# Fitting a nanobody to a Streptomyces DUF6881 protein

The surface this nanobody covers has aromatic side chains rising from beta strands, a long loop with exposed backbone and hydrophobic side chains, and a short acidic stretch of helix. It belongs to a DUF6881 domain-containing protein from Streptomyces.

Target sequence: MERAKFVEYWKVDWLHDFQNEPTRFYSEIGHDGYEVRKIQHYRDGRRLKADEFHESAEIGLSEIPVGAIEDVASQPDFAACLINREEFEQAWQSASWSTGVSGSPSKET

Starting nanobody (VHH): EVQLVESGGGLVQPGGSLTLSCAASGFTFSDYAMAWYRQAPGKKRELVAGIFPTGSTHYADSVKGRFTISRDNAKNSVYLQMNSLRAEDTAVYYCAALTYIRILLGKPSPYWGQGTLVTVSS

In silico complex, binder last:
């Protein structure tokens, strides 16, 4: 799959006490500021992923450009940093598609 | 209480211009991303333009070069300058306010204004 120039990879930790919301995001950010791939880690141990062709009610790509990493890092209860492609790909390989992906038994949350 | 109040809609001929305004209250305006969405009859609501607290902007491809979003944090206001209007721009335009977490989750749950109608017709 072709990638846009100037791809960034983000790791964002969100500190909260909600049981059903993600606690960590990994994002691949294209040159236009949109997410290309995303991973969400949950408190119960689920690791869900999405791309342009595989979205669900539980995880989907942002519908608006995500801005600069400094905007996220300045928010209360967030820690954000750039990571390299290798770290992103390791997280990607350990994540699962959400429900609705044909050809596999579904994992439901 | 959060309020977003749009104004500036109306009837305009093709090629004309309008400026939409949105006055915000009830939240810390400078912390929110602001956006304009539109909904034409029989279509889903779509993002037209967005502006982050940092001042960075984004536009839908269909409006690039014709529309300009801006914000005035001192007046708690966001604006949409619409030039070279076309019939396909006819829609109800909505002002929206979004936090970064709603953007990151990919499930925007914005605060919405009431909408202002823009009709582009001869």
């Amino acid at each position: 799959m072709e990638r846009a120039k100037f791809v960034e990879y983000w790791k964002v930790d969100w500190l909260h006490d909600f049981q059903n919301e993600p606690t960590r995001f990994y994002s691949e950010i294209g040159h236009d500021g949109y997410e290309v791939r995303k991973i969400q880690h949950y408190r119960d141990g689920r690791r869900l992923k999405a791309d342009e062709f595989h979205e669900s009610a539980e995880i989907g790509l942002s519908e608006i450009p995500v801005g600069a990493i400094e905007d996220v890092a300045s928010q209360p209860d967030f820690a954000a940093c750039l990571i390299n492609r290798e770290e992103f790909e390791q997280a990607w390989q350990s994540a699962s598609w959400s429900t609705g992906v044909s050809g596999s038994p579904s994992k439901e949350t | 209480e959060v309020q977003l109040v749009e104004s500036g809609g109306g009837l305009v001929q093709p090629g004309g211009s309008l400026t939409l305004s949105c006055a915000a209250s009830g939240f810390t305006f400078s912390d929110y991303a602001m956006a304009w969405y539109r909904q034409a009859p029989g279509k889903k609501r779509e993002l037209v333009a967005g502006i982050f607290p940092t001042g960075s902007t984004h536009y839908a491809d269909s409006v690039k070069g014709r529309f300009t979003i801006s914000r005035d944090n001192a007046k708690n206001s966001v604006y949409l300058q619409m030039n070279s209007l076309r019939a396909e721009d006819t829609a109800v335009y909505y002002c929206a306010a979004l936090t970064y977490i709603r953007i990151l989750l990919g499930k925007p749950s914005p605060y919405w204004g009431q909408g202002t109608l823009v009709t582009v017709s001869s």

Every structure here is generated by a model, and every binding effect is predicted from those structures rather than measured. Residues are numbered sequentially along each chain, not by an antibody scheme.

At the start, the binder's CDR3 loop covers the target's W14, F25 and F78, while CDR2 lies along the target's P65, V66, G67 and D71. Each trial alters the parent sequence, meaning the best design so far, and is compared with it. Substitutions carry forward only when they improve the prediction.

## Trial 1: T54N

The binder's T54, in CDR2, rests against D71 on the target's helix. Replacing it with asparagine is predicted to be deleterious. The variant has no reliable modelled pose, so its contacts cannot explain why, though threonine's compact, branched shape may suit this spot.

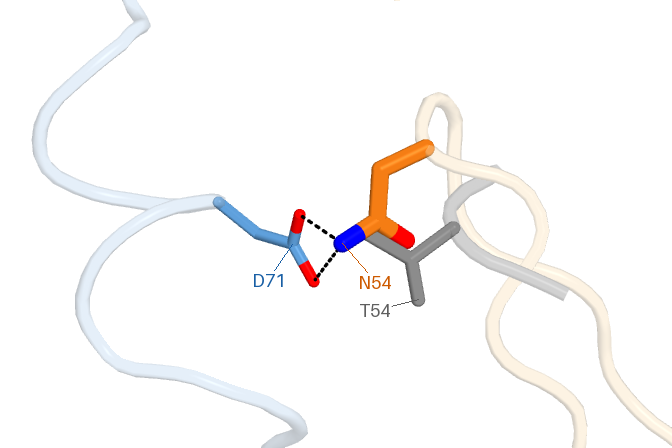
The binder's T54N, with the old side chain in gray, the new one in orange and target D71 in blue. Throughout, dashed lines are the polar contacts of just the one model drawn; only those that persist from model to model count as bonds in the text.

## Trial 2: L105F + G106R

In CDR3, L105 lies against the target's P22 and F25, while G106 grazes target K38, G60, L61 and S62. The pair is predicted to be harmful, and no dependable pose emerges. Both substitutions add bulk, which may crowd the interface, but their effects cannot be separated.

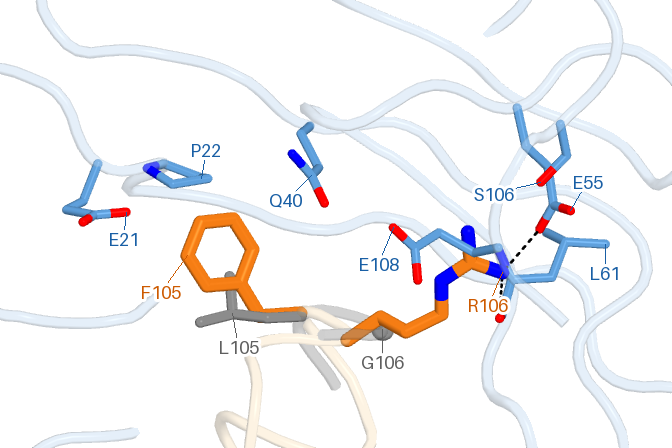
L105F + G106R in the binder, with target residues including E21, P22, Q40 and L61.

## Trial 3: Y100N

Y100 in CDR3 leans on the target's helix at D71 and V72. Asparagine here is predicted to be deleterious. The binder's placement becomes uncertain; plausibly, a short polar side chain covers the target's valine poorly.

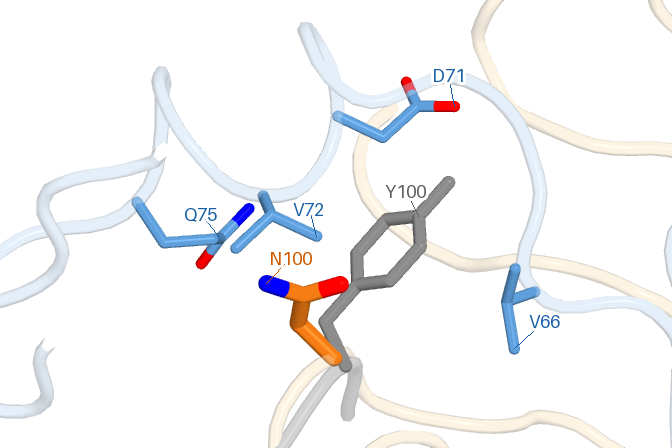
Y100N in the binder, beside target V66, D71, V72 and Q75.

## Trial 4: Y100F + L105E

This trial removes the hydroxyl from Y100, next to target D71 and V72, and puts an acid in place of L105, next to target P22 and F25. Together they are predicted to be harmful, and the starting design remains the parent sequence. There is no trustworthy pose to inspect. Burying a charge against nonpolar residues could be costly, although the phenylalanine may also contribute.

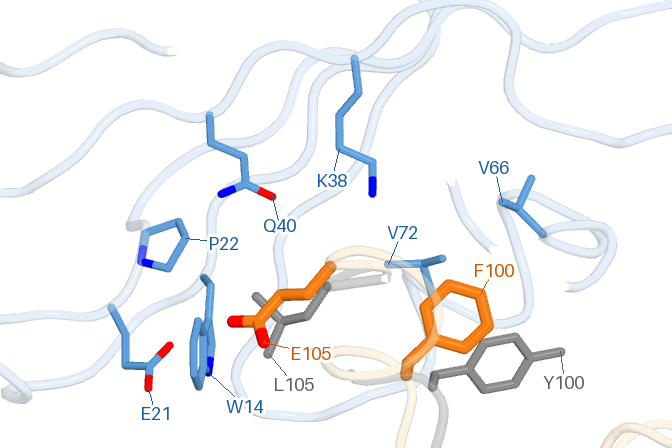
The binder's Y100F + L105E, with target residues including W14, P22, V66 and V72.

## Trial 5: G50R

G50 in CDR2 has no consistent contact with the target. Introducing arginine is predicted to be deleterious and leaves the pose unresolved. One possibility is that a long, charged side chain finds no room where glycine has only a hydrogen.

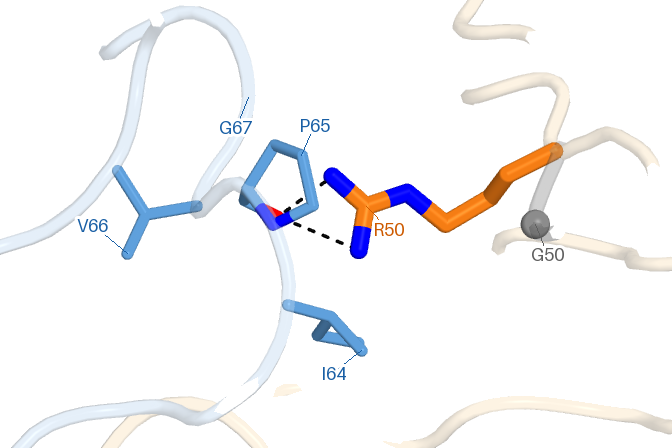
G50R in the binder, with target I64, P65, V66 and G67.

## Trial 6: L104I

L104 in CDR3 touches the target's F78 and forms a backbone hydrogen bond with target K38. Its isomer isoleucine is predicted to be harmful, with no convincing pose. Moving the branch next to the backbone may spoil the side chain's fit or strain that hydrogen bond.

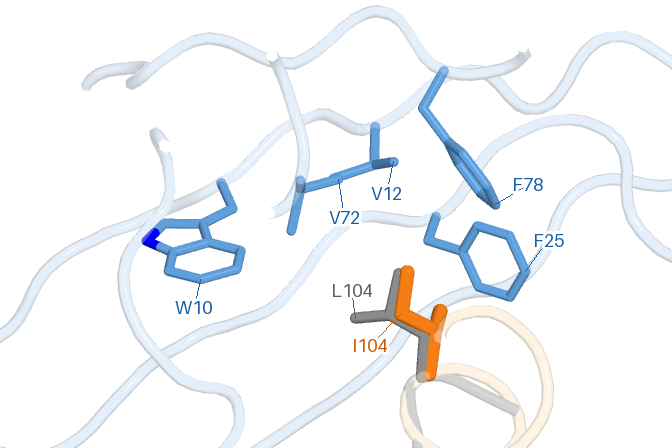
The binder's L104I among target W10, V12, F25, V72 and F78.

## Trial 7: Y100M

Methionine replaces the CDR3 tyrosine that sits against target D71 and V72. The substitution is predicted to be strongly beneficial, and it joins the parent sequence.

M100 contacts target D71 and Q75, and neighboring loops gain contacts too. The binder's D31 makes a backbone hydrogen bond to target Q75, binder P53 meets target D71, and binder T54 reaches target E70. A slim, flexible side chain in place of a rigid ring may let CDR1 and CDR2 settle closer to the helix, while keeping the nonpolar character that asparagine lacks.

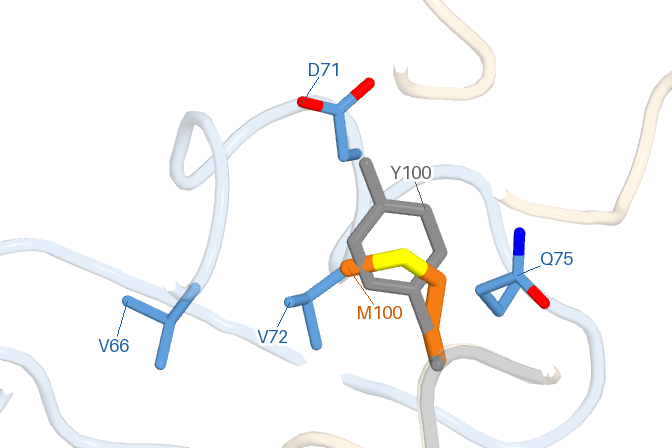
Y100M in the binder, alongside target V66, D71, V72 and Q75.

## Trial 8: D31N

D31 in CDR1 now has a backbone hydrogen bond to target Q75. Exchanging its acid for an amide is predicted to be neutral, so aspartate stays. N31 makes the same bond, which suggests that the contact does not depend on the charge.

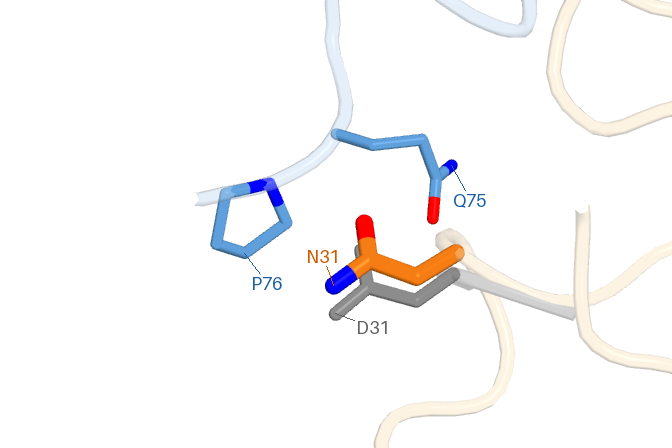
The binder's D31N near target Q75 and P76.

## Trial 9: L104Y

In the current parent sequence, L104 nestles against target F25 and V72 and keeps its backbone bond to target K38. Tyrosine is predicted to be severely deleterious.

Y104 retains those contacts and adds target W10 and V12, so lost contacts do not explain the result. The ring may overfill the site or bury its hydroxyl without a partner. Taken with isoleucine, it points to a preference for leucine's particular shape.

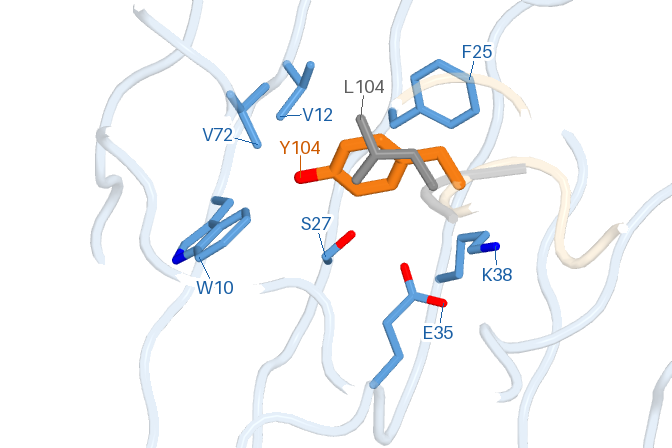
L104Y in the binder, with target residues including W10, V12, F25, K38 and V72.

## Trial 10: G106F

G106 in CDR3 only brushes the target's K38, G60, L61 and S62. Placing phenylalanine here is predicted to be very harmful, and the complex has no well-defined pose. Glycine may allow a close approach, or a backbone turn, that larger residues cannot manage.

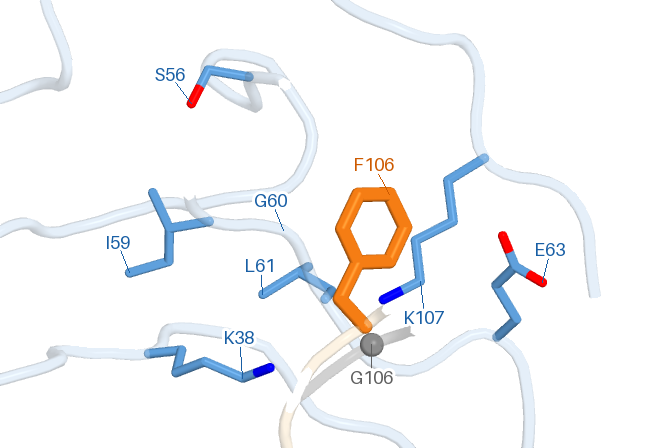
The binder's G106F, with target residues including K38, G60, L61 and E63.

## Trial 11: P53H + H58I

In CDR2, P53 touches target D71, and H58 touches target Y34 and P65. Changing both is predicted to be deleterious.

H53 lies against target D71 and Q75 and hydrogen-bonds to target S74 and Q75, while I58 meets target I64 and P65. However, binder D31 loses its backbone bond to target Q75, and binder T54 loses its contact with target E70 and its backbone bond to target D71. The new interactions may displace a better arrangement along the helix, though neither substitution is tested alone.

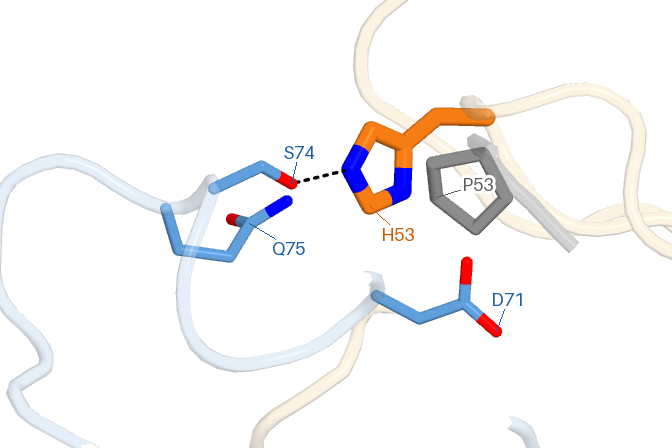
P53H in the binder, beside target D71, S74 and Q75.

## Trial 12: L98I

L98 in CDR3 makes only glancing contact with the target's I64. Isoleucine is predicted to be helpful, and the parent sequence now carries L98I + Y100M.

I98 touches the same residue just as lightly, and binder I103 loses its backbone bond to target S62. The contacts do not account for the gain, which might come from how isoleucine supports the base of the loop.

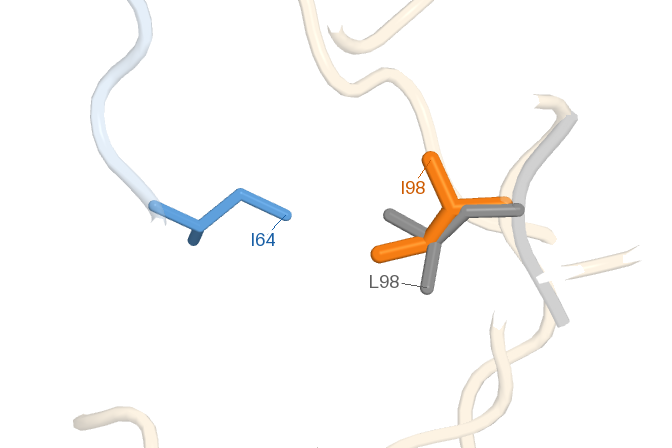
The binder's L98I next to target I64.

## Trial 13: F52H + H58F

In CDR2, F52 covers target P65, V66, G67 and D71, and H58 rests on target P65. Swapping the two ring types is predicted to be beneficial, and both substitutions enter the parent sequence.

H52 stays against target P65, V66 and G67 and now hydrogen-bonds to the backbone of P65 and G67. F58 spans target I64 and P65. Elsewhere, binder I103 regains its bond to target S62 and binder D31 settles against target Q75, while binder S56 loses a hydrogen bond to target D71. The swap seems to match a polar ring to exposed backbone and a nonpolar ring to hydrophobic side chains, but the credit belongs to the pair.

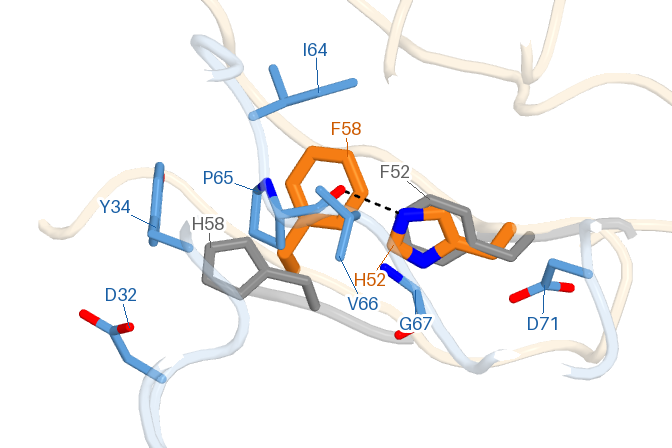
F52H + H58F in the binder, with target residues including I64, P65, V66 and G67.

## Trial 14: D31N

The binder's D31 now rests against target Q75 as well as forming the backbone bond. In this setting asparagine is predicted to be harmless, though it brings no gain and is not kept. Both interactions persist, again suggesting that the charge matters little.

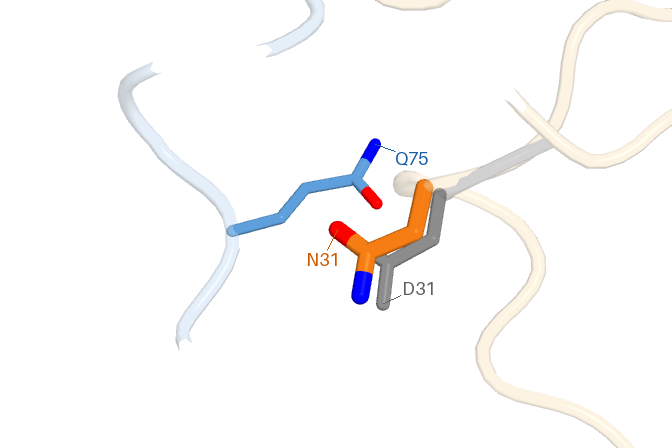
D31N in the binder, beside target Q75.

## Trial 15: K107R

K107 in CDR3 skims the target's A57 and E58. The change to arginine is predicted to be neutral, so lysine remains. R107 forms a salt bridge with target E21, and binder M100 picks up a contact with target Q75. The bridge may only repay the cost of shedding water and immobilizing a flexible side chain.

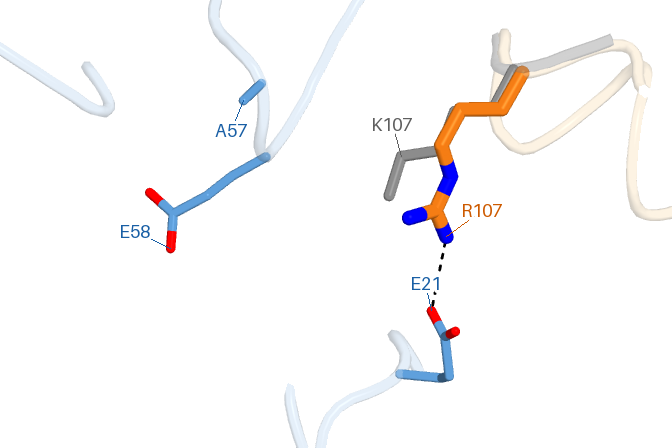
The binder's K107R, with target E21, A57 and E58.

## Trial 16: M100L

In the parent sequence, M100 sits against target D71 and V72. Leucine is predicted to be strongly deleterious.

L100 contacts target V72, Q75 and F78 but leaves D71. Other contacts also disappear: binder D31 with target Q75, binder T54 with target E70, and binder L104 with target V72. Hydrophobicity alone appears insufficient here, and methionine's unbranched chain may fit without disturbing its neighbors.

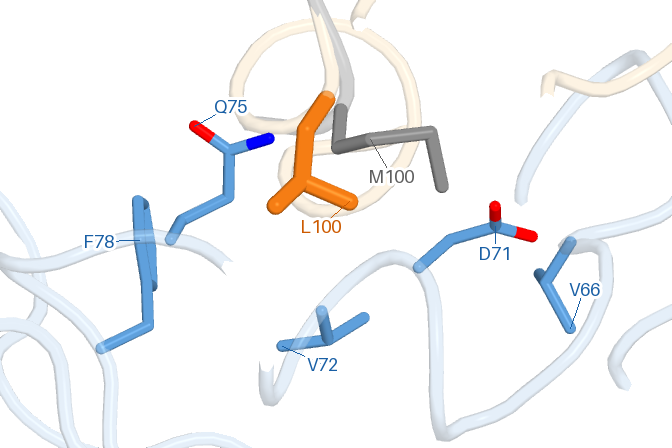
M100L in the binder, among target V66, D71, V72, Q75 and F78.

## Trial 17: G106E

The binder's G106 lightly touches target K38 and the target loop from G60 to E63. Glutamate is predicted to be highly harmful, with no reliable pose. Repulsion from target E63 is possible, but uncharged phenylalanine also fares badly, so limited space or backbone geometry is the simpler inference.

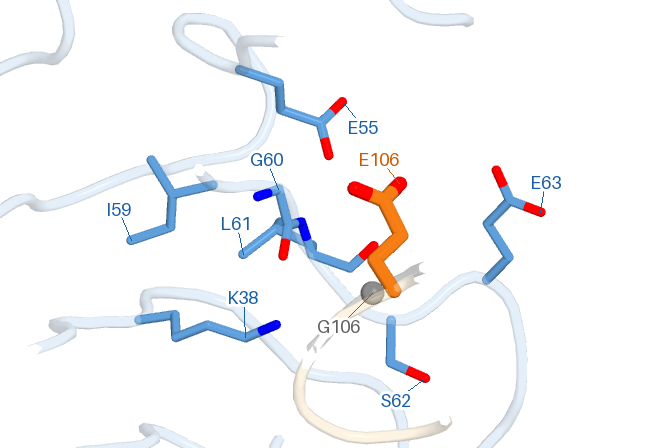
The binder's G106E, with target residues including K38, G60, L61, S62 and E63.

## Trial 18: P53G

P53 in CDR2 lies against target D71. Glycine is predicted to be neutral, and proline stays. G53 makes a backbone hydrogen bond to target D71 and binder M100 gains contact with target Q75, while binder H52 stops packing against target P65 and binder L104 against target V72. These gains and losses may roughly cancel.

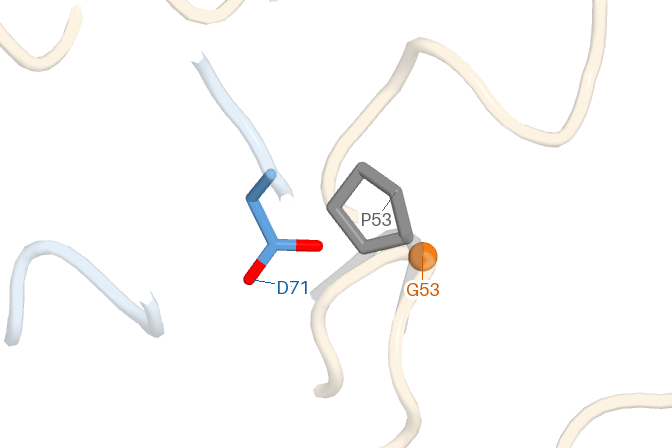
P53G in the binder, next to target D71.

## The final design: F52H + H58F + L98I + Y100M

The best design overall is: EVQLVESGGGLVQPGGSLTLSCAASGFTFSDYAMAWYRQAPGKKRELVAGIHPTGSTFYADSVKGRFTISRDNAKNSVYLQMNSLRAEDTAVYYCAAITMIRILLGKPSPYWGQGTLVTVSS

Its predicted binding is far better than that of the starting nanobody, and its interface is modelled with confidence.

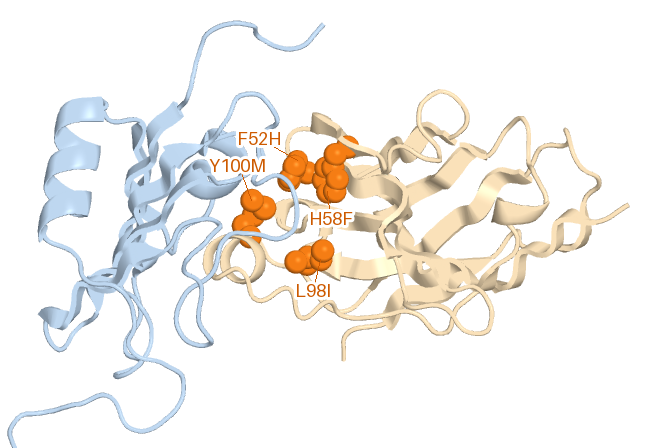
The whole final complex, with the target in pale blue, the binder in pale orange and the side chains that differ from the start as orange spheres.

## What this target wants from a binder

On the target's aromatic patch of W10, W14, F25 and F78, the predictions favor aliphatic side chains, supplied by binder I101, L104 and L105. Backbone hydrogen bonds from binder I103 and L104 to target S62 and K38 accompany this packing.

At the target's helix, they favor a flexible, unbranched methionine at binder position 100, with threonine kept at 54. Along the target loop from I64 to G67, they favor a hydrogen-bonding histidine at binder position 52 paired with a nonpolar phenylalanine at 58. Isoleucine is preferred to leucine at binder position 98, while D31N, P53G and K107R make little difference.

In the binder, the predictions argue against giving G50 or G106 a large side chain, replacing L104 with isoleucine or tyrosine, and putting asparagine or leucine at 100. Extra contacts alone do not ensure a better prediction: this surface appears to reward side chains that fit while letting their neighbors stay in place.